The target is the Tir chaperone protein (CesT) from Pseudovibrio.

Target sequence: MDSNNLNFHHLMKDLMRQYLINEYEENEVYQVDVDGSLSMYFVGNERDYIKLLVRVDREAIHESLSDSSMLKLNLPDQSGHPIIVGQGDDDSVVLWSRIALSGLSLPDLLESVEALGSAASSITAQN

Starting minibinder sequence: SRERREKIRLAFFLAVRIVAAAAESGEPDGEESEAVRALIALGASKGISVSLKRYKNYEEFNI

Here is the predicted structure of the unmutated complex.
Amino acid sequence: MDSNNLNFHHLMKDLMRQYLINEYEENEVYQVDVDGSLSMYFVGNERDYIKLLVRVDREAIHESLSDSSMLKLNLPDQSGHPIIVGQGDDDSVVLWSRIALSGLSLPDLLESVEALGSAASSITAQN
Amino acid sequence: SRERREKIRLAFFLAVRIVAAAAESGEPDGEESEAVRALIALGASKGISVSLKRYKNYEEFNI
């Protein structure tokens, strides 16, 4: 595994076993919107790290969800990257993880995305 | 419901595939690549509305 200065763009390139170091732009962000209520962000603004964020609109949050239940999502998970839960200015909930790119494989990335997705699903109404 | 949760999980798997395809294509926009459009269309066929937006500069991004 090449540990030298792997970055968000470079990691994506490894998925296809070829590419484009010359086209690396450290500040890239990919936003994927799902059904108008969930947004996922892949953020490469920090060298050697990727940040994965999921934003859940206030209207999509389970109305009976307590602040205590959301804080429990911040507890360390033995099997994956830590998930951080925060609240935006518009009361939307943002769940995110900061992951080192060094040694990061596609299966590891997918596992982190799935963990964020499961956490986001656990707080959405009509689950 | 279980059905909606499984749809959301599929959407997140599609999101990773879409971002990977966009990054691999090397196109400045990424969202115009044939691979990205095919993945978005696949999501639509499963009842999942997915769109991609790419920011070349973090300063232009606001969550």

All structures and effects described here are predictions from a model, and none has been checked by experiment.

The starting design is the initial reference, and the first candidate gives it the replacement R4L. The binder's R4, early in helix 1, only grazes the target's Q126. Engineered into the reference, R4L is predicted to preserve binding. The leucine rests against Q126, and binder F12 picks up target L116, but this extra packing seems to be worth little. The replacement is not kept.

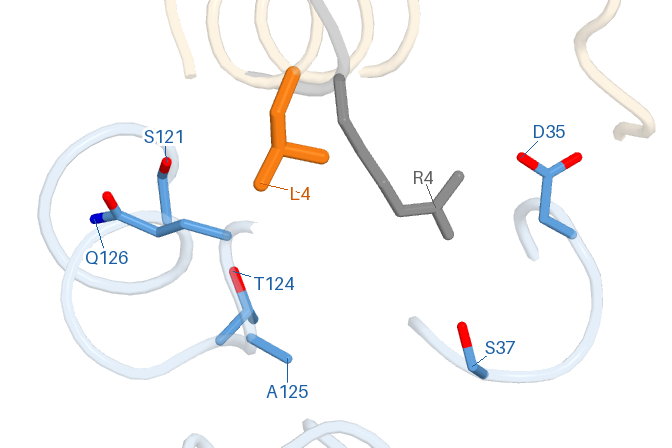
R4L near target S121, T124, A125 and Q126, with the old side chain in gray, the new one in orange and the target's residues in blue. Only one of the repeated predictions is pictured each time, with dashes for its possible hydrogen bonds; some don't hold up in repeat predictions, and the text doesn't count them.

S49R changes a binder loop residue just before strand 1, where the serine makes backbone hydrogen bonds with target D35. The replacement is expected to leave the binder about as potent as the reference. Arginine keeps the same bonds and forms no salt bridge with the aspartate. A contact made through the main chain probably depends little on the side chain attached to it. S49 stays.

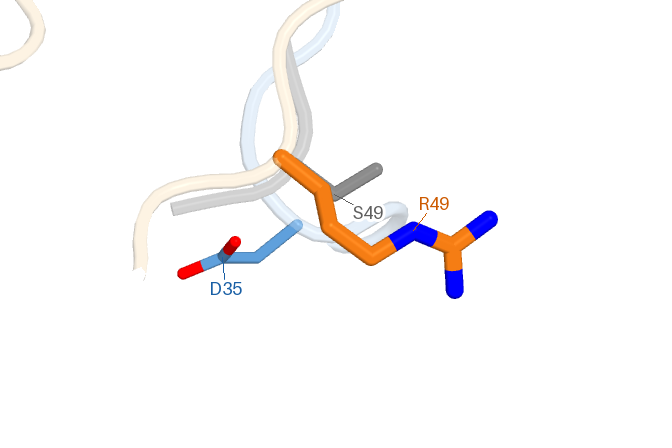
S49R beside target D35.

A23L enlarges a side chain on binder helix 1, where the alanine only just reaches target M12 and Y30. Under A23L, the computed affinity moves upward. The leucine packs against target M16, Y19 and Y30, while binder R17, A20 and E24 gain contacts with target F8, M12 and L15, respectively. The longer side chain likely covers hydrophobic surface that a methyl group leaves exposed. This candidate becomes the reference.

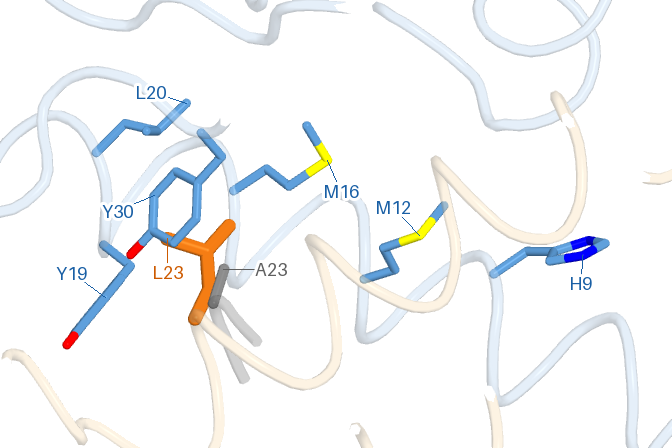
A23L among target M12, M16, Y19 and Y30.

The next candidate combines L23F with V50N. Binder L23 lies against target M16, Y19 and Y30, and V50, in strand 1, lightly touches target V32 and D33. The predicted binding is greatly weakened relative to the reference, and both replacements are dropped. The binder cannot be placed reliably, so there are no new contacts to read. A rigid ring may fit poorly at position 23, or a polar amide may be unwelcome beside the target's valine, but the pair does not separate these possibilities.

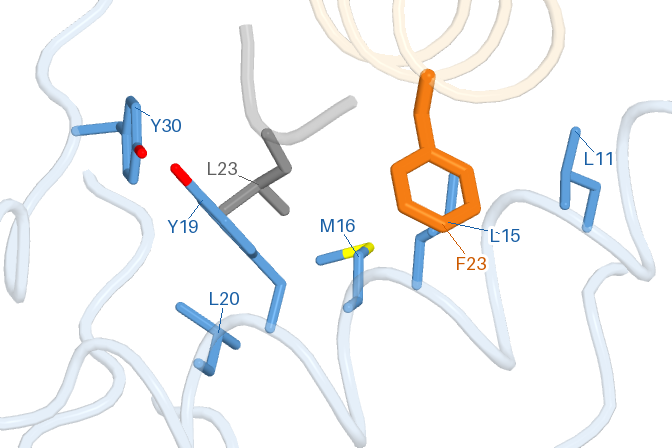
L23F overlaid on the earlier design's pose, with target M16, Y19, L20 and Y30.

A20L alters a helix 1 alanine that sits against target M12. Following A20L, the modelled complex is about equally stable. The leucine contacts target M16 instead, and binder E24 gains target Y19. Trading one methionine for another plausibly brings little net benefit, and the reference keeps A20.

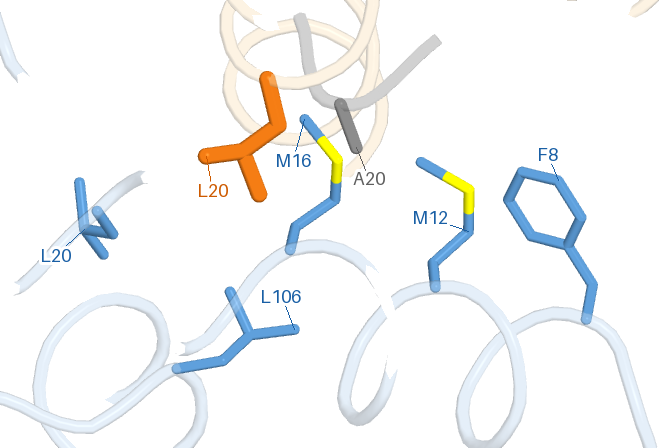
A20L with target F8, M12, M16 and L106.

L23Y comes together with G47L. In the reference, binder L23 contacts target M16, Y19 and Y30, while the loop residue G47 brushes target D35. Built into the reference, the pair is predicted to loosen binding severely, and neither replacement is retained. No trustworthy bound arrangement emerges. An aromatic ring at position 23 is again a suspect, but again it has company: glycine permits backbone angles that leucine disfavors, so strain in the loop could also be responsible.

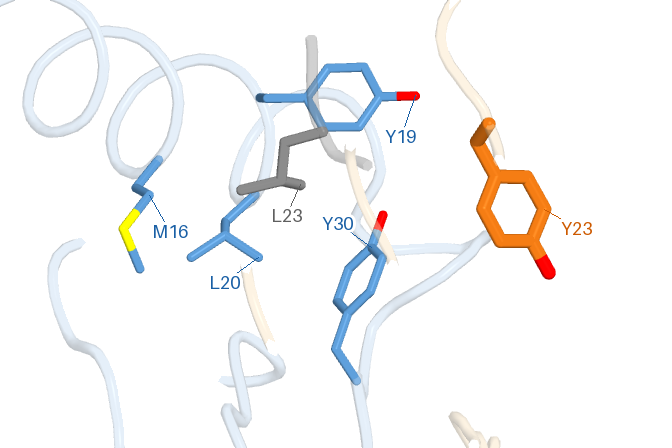
L23Y superimposed on the earlier design's pose, near target M16, Y19, L20 and Y30.

P28L and K56E both fall in binder loops. P28 has no lasting contact with the target, and K56 skims target E26, N27 and E28. Together they are expected to render the binder far less potent than the reference, which stays in place. The model finds no dependable pose. Glutamate might be repelled by the acidic target residues nearby, and losing proline might loosen the binder's own fold; either could contribute.

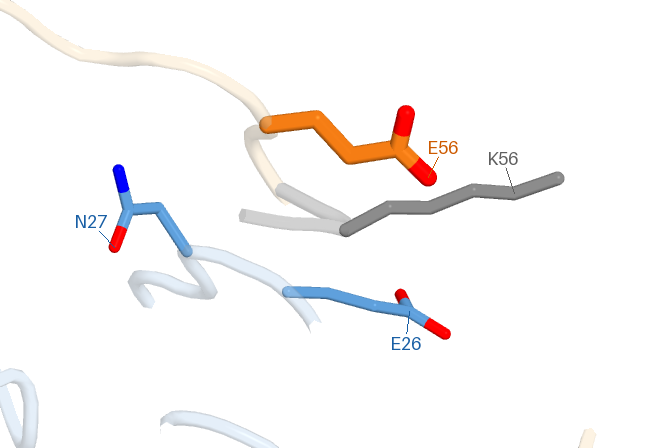
K56E near target E26 and N27.

F13R is paired with A20L, both in helix 1. Binder F13 makes no consistent target contact, and A20 rests on target M12. Under these replacements, the predicted affinity rises. R13 lies along target E114 and forms a salt bridge with it, whereas L20 only grazes target L106. Binder I8 gains target L38, and binder R17, L23 and E24 lose target F8, Y19 and L15, respectively. Because A20L alone makes little difference to this same reference, F13R is the likely source of the gain, through charge pairing, although the two could cooperate. Both are carried into the new reference.

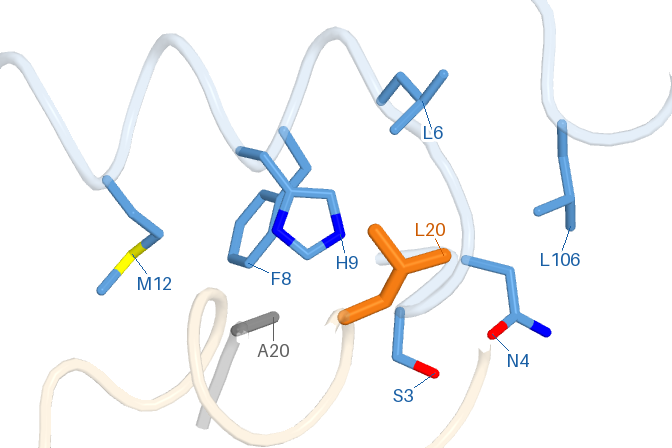
A20L with target F8, H9, M12 and L106.

Y55M replaces a tyrosine in binder strand 1. Its backbone hydrogen-bonds to those of target E28 and V29, and its side chain packs against target V29 and Q31 and hydrogen-bonds to Q31. The prediction for this replacement is weaker binding than the reference. Methionine keeps the packing and the backbone bond to V29, and binder F61 gains target V43, but the bonds to Q31 and E28 disappear. Hydrophobic bulk alone is apparently no substitute for tyrosine's shape and polar group, so Y55 remains.

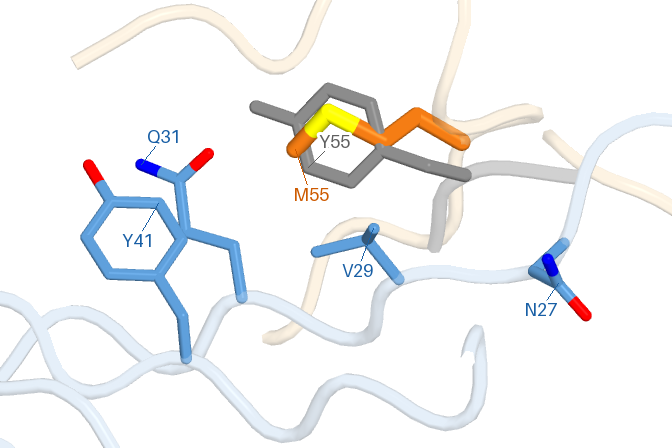
Y55M beside target N27, V29, Q31 and Y41.

A22Y and Y55W enlarge a helix residue and a strand residue at once. Binder A22 sits on target Y30, and Y55 engages target E28, V29 and Q31 as just described. Following both replacements, the complex is computed to be less stable, and they are set aside. Y22 still contacts Y30 and finds no new partner. W55 retains its V29 contacts and a hydrogen bond to Q31, but loses the packing on Q31 and the backbone bond to E28. Tryptophan may fit this strand less well than tyrosine, though crowding at position 22 is also possible.

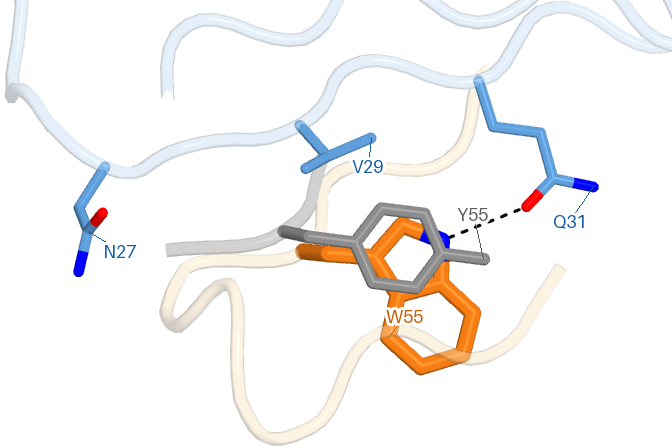
Y55W beside target N27, V29 and Q31.

R9K exchanges one positive side chain for another in helix 1, where R9 now has only a marginal contact with target E114. Introduced into the reference, R9K is predicted to keep binding about the same. The lysine brushes target S118, and binder V50 gains target V32. Neither side chain at position 9 engages the target firmly in this background, which may explain the indifference. R9 is retained.

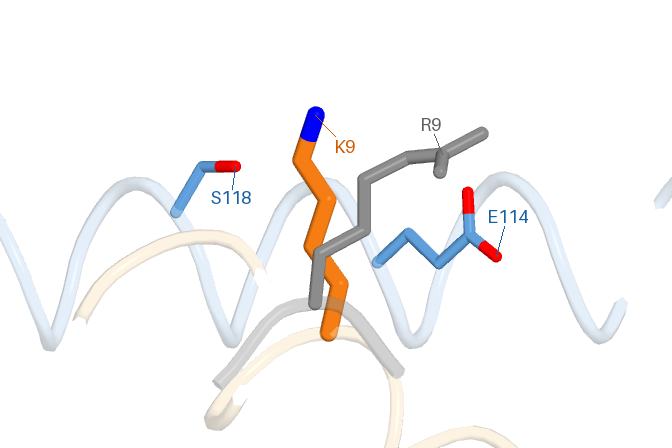
R9K near target E114 and S118.

R13E is combined with I48N. Binder R13 packs against and forms a salt bridge with target E114, while I48, in the loop before strand 1, lightly touches target V34 and D35. The pair is expected to make the binder less potent, and the reference is unchanged. E13 loses E114 and merely grazes target L110, N48 keeps the same faint contacts as isoleucine, and binder L23 regains target Y19. Reversing the charge next to a glutamate is a natural explanation, consistent with the F13R result, but a cost from I48N cannot be excluded.

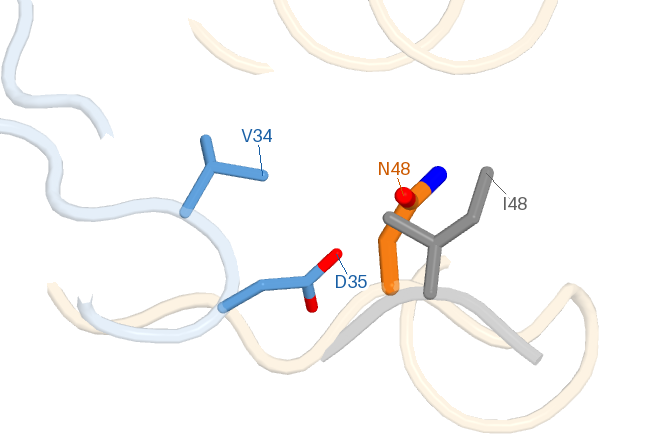
I48N near target V34 and D35.

S49K and V50K put adjacent lysines at the entry to binder strand 1. S49 bonds through its backbone to target D35, and V50 now packs against target V34. Under this pair, the modelled affinity falls sharply, and both are discarded. The bound position is too uncertain to give contacts. Since position 49 tolerates arginine in an earlier candidate, suspicion falls mainly on V50K, which would press a charge against a hydrophobic side chain. Neither lysine is tested alone, however.

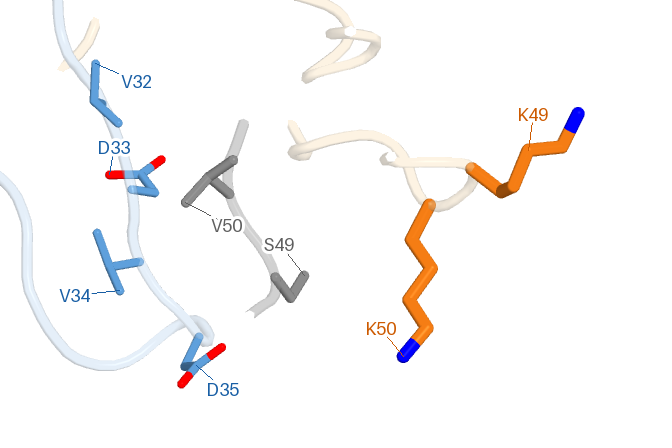
V50K and S49K laid onto the earlier design's pose, alongside target V32, D33, V34 and D35.

S25I changes a helix 1 serine that has no persistent contact with the target. The computed verdict is weakened binding relative to the reference, so S25 stays. Isoleucine does not engage the target either. Elsewhere, binder L20 gains target M12, and binder R54 gains a salt bridge with target E28 and a hydrogen bond to target Y30. These contacts do not explain the decline.

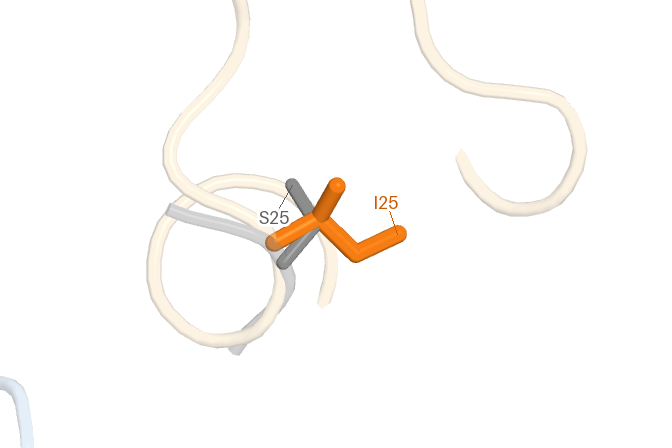
S25I with the old binder laid onto the new pose and no target residue close enough to draw.

V50L lengthens the strand 1 side chain that rests on target V34. Following V50L, the complex is predicted to be more stable, and this candidate becomes the reference. Leucine has the same partner, so the gain may come from a snugger fit against V34 or from better packing within the binder. A preference for a nonpolar residue here also fits the large predicted losses in the candidates containing V50N and V50K.

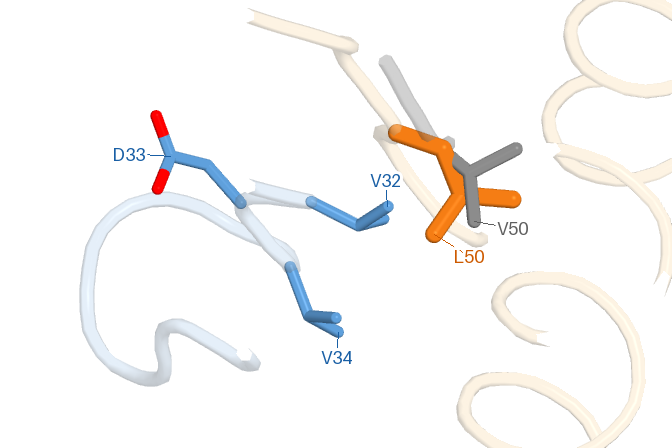
V50L alongside target V32, D33 and V34.

L23A and F61A each trim a binder side chain to a methyl group. In this reference, L23 on helix 1 contacts target F8 and Y30, and F61 in the C-terminal loop contacts target V29 and Y41. Engineered into the reference, the pair is predicted to roughly preserve binding, and it is not carried forward. A23 only skims target L15 and Y30, A61 keeps V29, and binder I63 loses target R55 and V94. Meanwhile, binder L20 and E24 gain target M12 and L11, respectively, and binder K53 forms a salt bridge with target D33. These gains may offset the losses, and L23 may matter less once L20 is present.

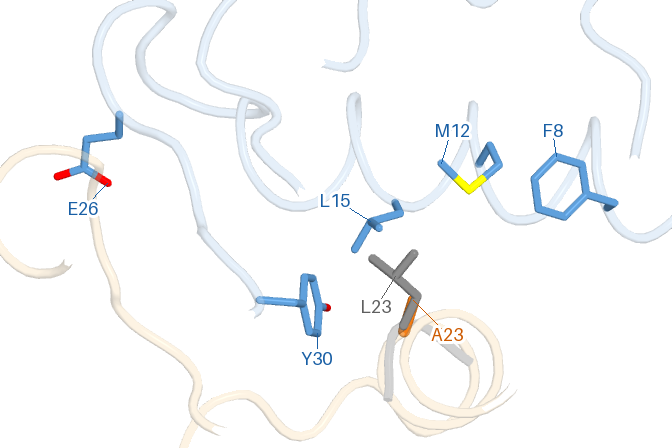
L23A among target F8, M12, L15 and Y30.

I8R and F12R put arginines at two hydrophobic positions of helix 1. Binder I8 packs against target L38, G117 and S121, and F12 against target V34, M40, V54, V113 and G117. The pair is expected to render the binder more potent, and it becomes the reference. R8 only brushes target S121 and N127. R12 packs against target M40, E114 and G117, forms a salt bridge with E114, and hydrogen-bonds to S121 and the backbone of G117. Binder R13 gives up E114, and binder K7 loses its salt bridge with target D35. Arginine may suit this site because its aliphatic stem can cover nonpolar surface while its charged tip reaches polar partners. The contacts point toward R12, but no candidate separates its effect from that of R8.

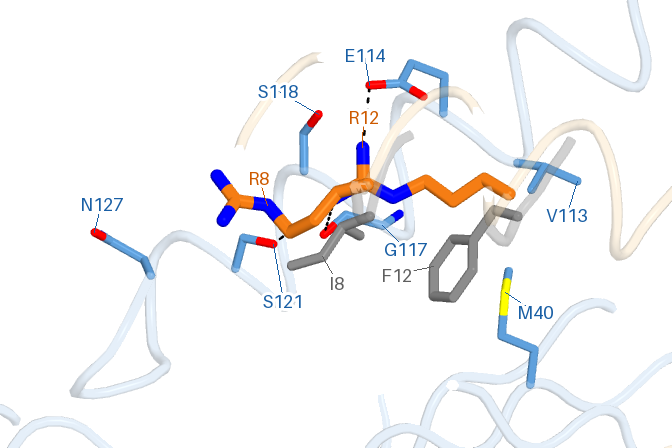
F12R and I8R with target M40, E114, G117, S121 and N127.

Y58L and I63H alter the binder's C-terminal loop. Y58 lies against target V43 and N45, and I63 against target Y41, L53, R55 and V94. Under these replacements, the computed affinity moves downward, and neither is kept. L58 retains N45 and adds a backbone hydrogen bond to target E28 but loses V43, while H63 makes no stable contact. Lost hydrophobic packing on the target's sheet is the likely cause, though each replacement's share is unknown.

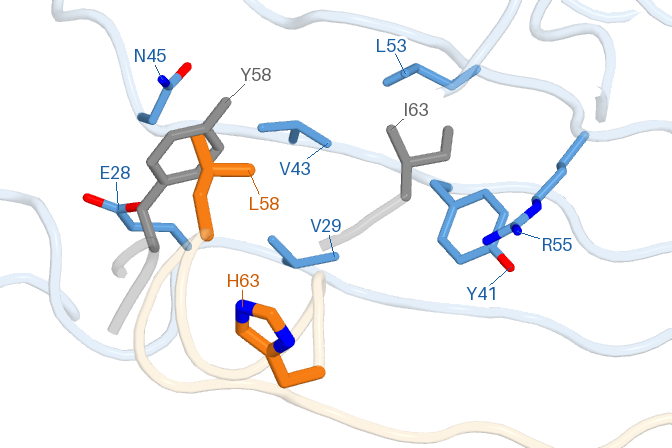
Y58L and I63H with target Y41, V43, N45, L53 and R55.

The best design overall carries I8R, F12R, F13R, A20L, A23L and V50L. It is predicted to bind far better than the starting design, and its interface is modelled with confidence.

Final sequence: SRERREKRRLARRLAVRIVLAALESGEPDGEESEAVRALIALGASKGISLSLKRYKNYEEFNI

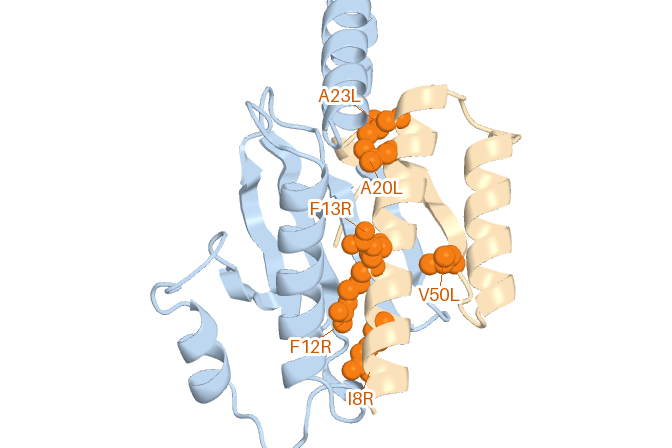
The whole final complex, with the target in pale blue, the binder in pale orange and the side chains that differ from the start as orange spheres.

The predictions favor a binder that pairs a strand with the target's sheet, using the backbones of binder S49, S51, K53 and Y55 to meet target D35, D33, Q31 and V29. Along that strand, they prefer leucine at position 50, against target V34, and tyrosine at 55, for both packing and hydrogen bonding. Beyond it, binder Y58 and I63 appear to hold the loop on the sheet with large, mostly nonpolar side chains.

On helix 1, the favored design presents small or aliphatic residues at 11, 15, 16, 19 and 22 to the surface formed by target Y30, V32, V34, F42, L110 and V113. Leucine at 23 can extend this face, although its value seems to depend on its neighbors. The predictions also favor an arginine within reach of target E114, supplied first from position 13 and, in the best design, from position 12 alongside R8.

They argue against methionine at binder position 55 and isoleucine at 25. With less certainty, because the evidence comes from paired replacements, they also discourage polar or charged residues at 50, aromatic rings at 22 or 23, tryptophan at 55, acidic residues at 13 or 56 near the target's glutamates, and giving up the packing at 58 and 63.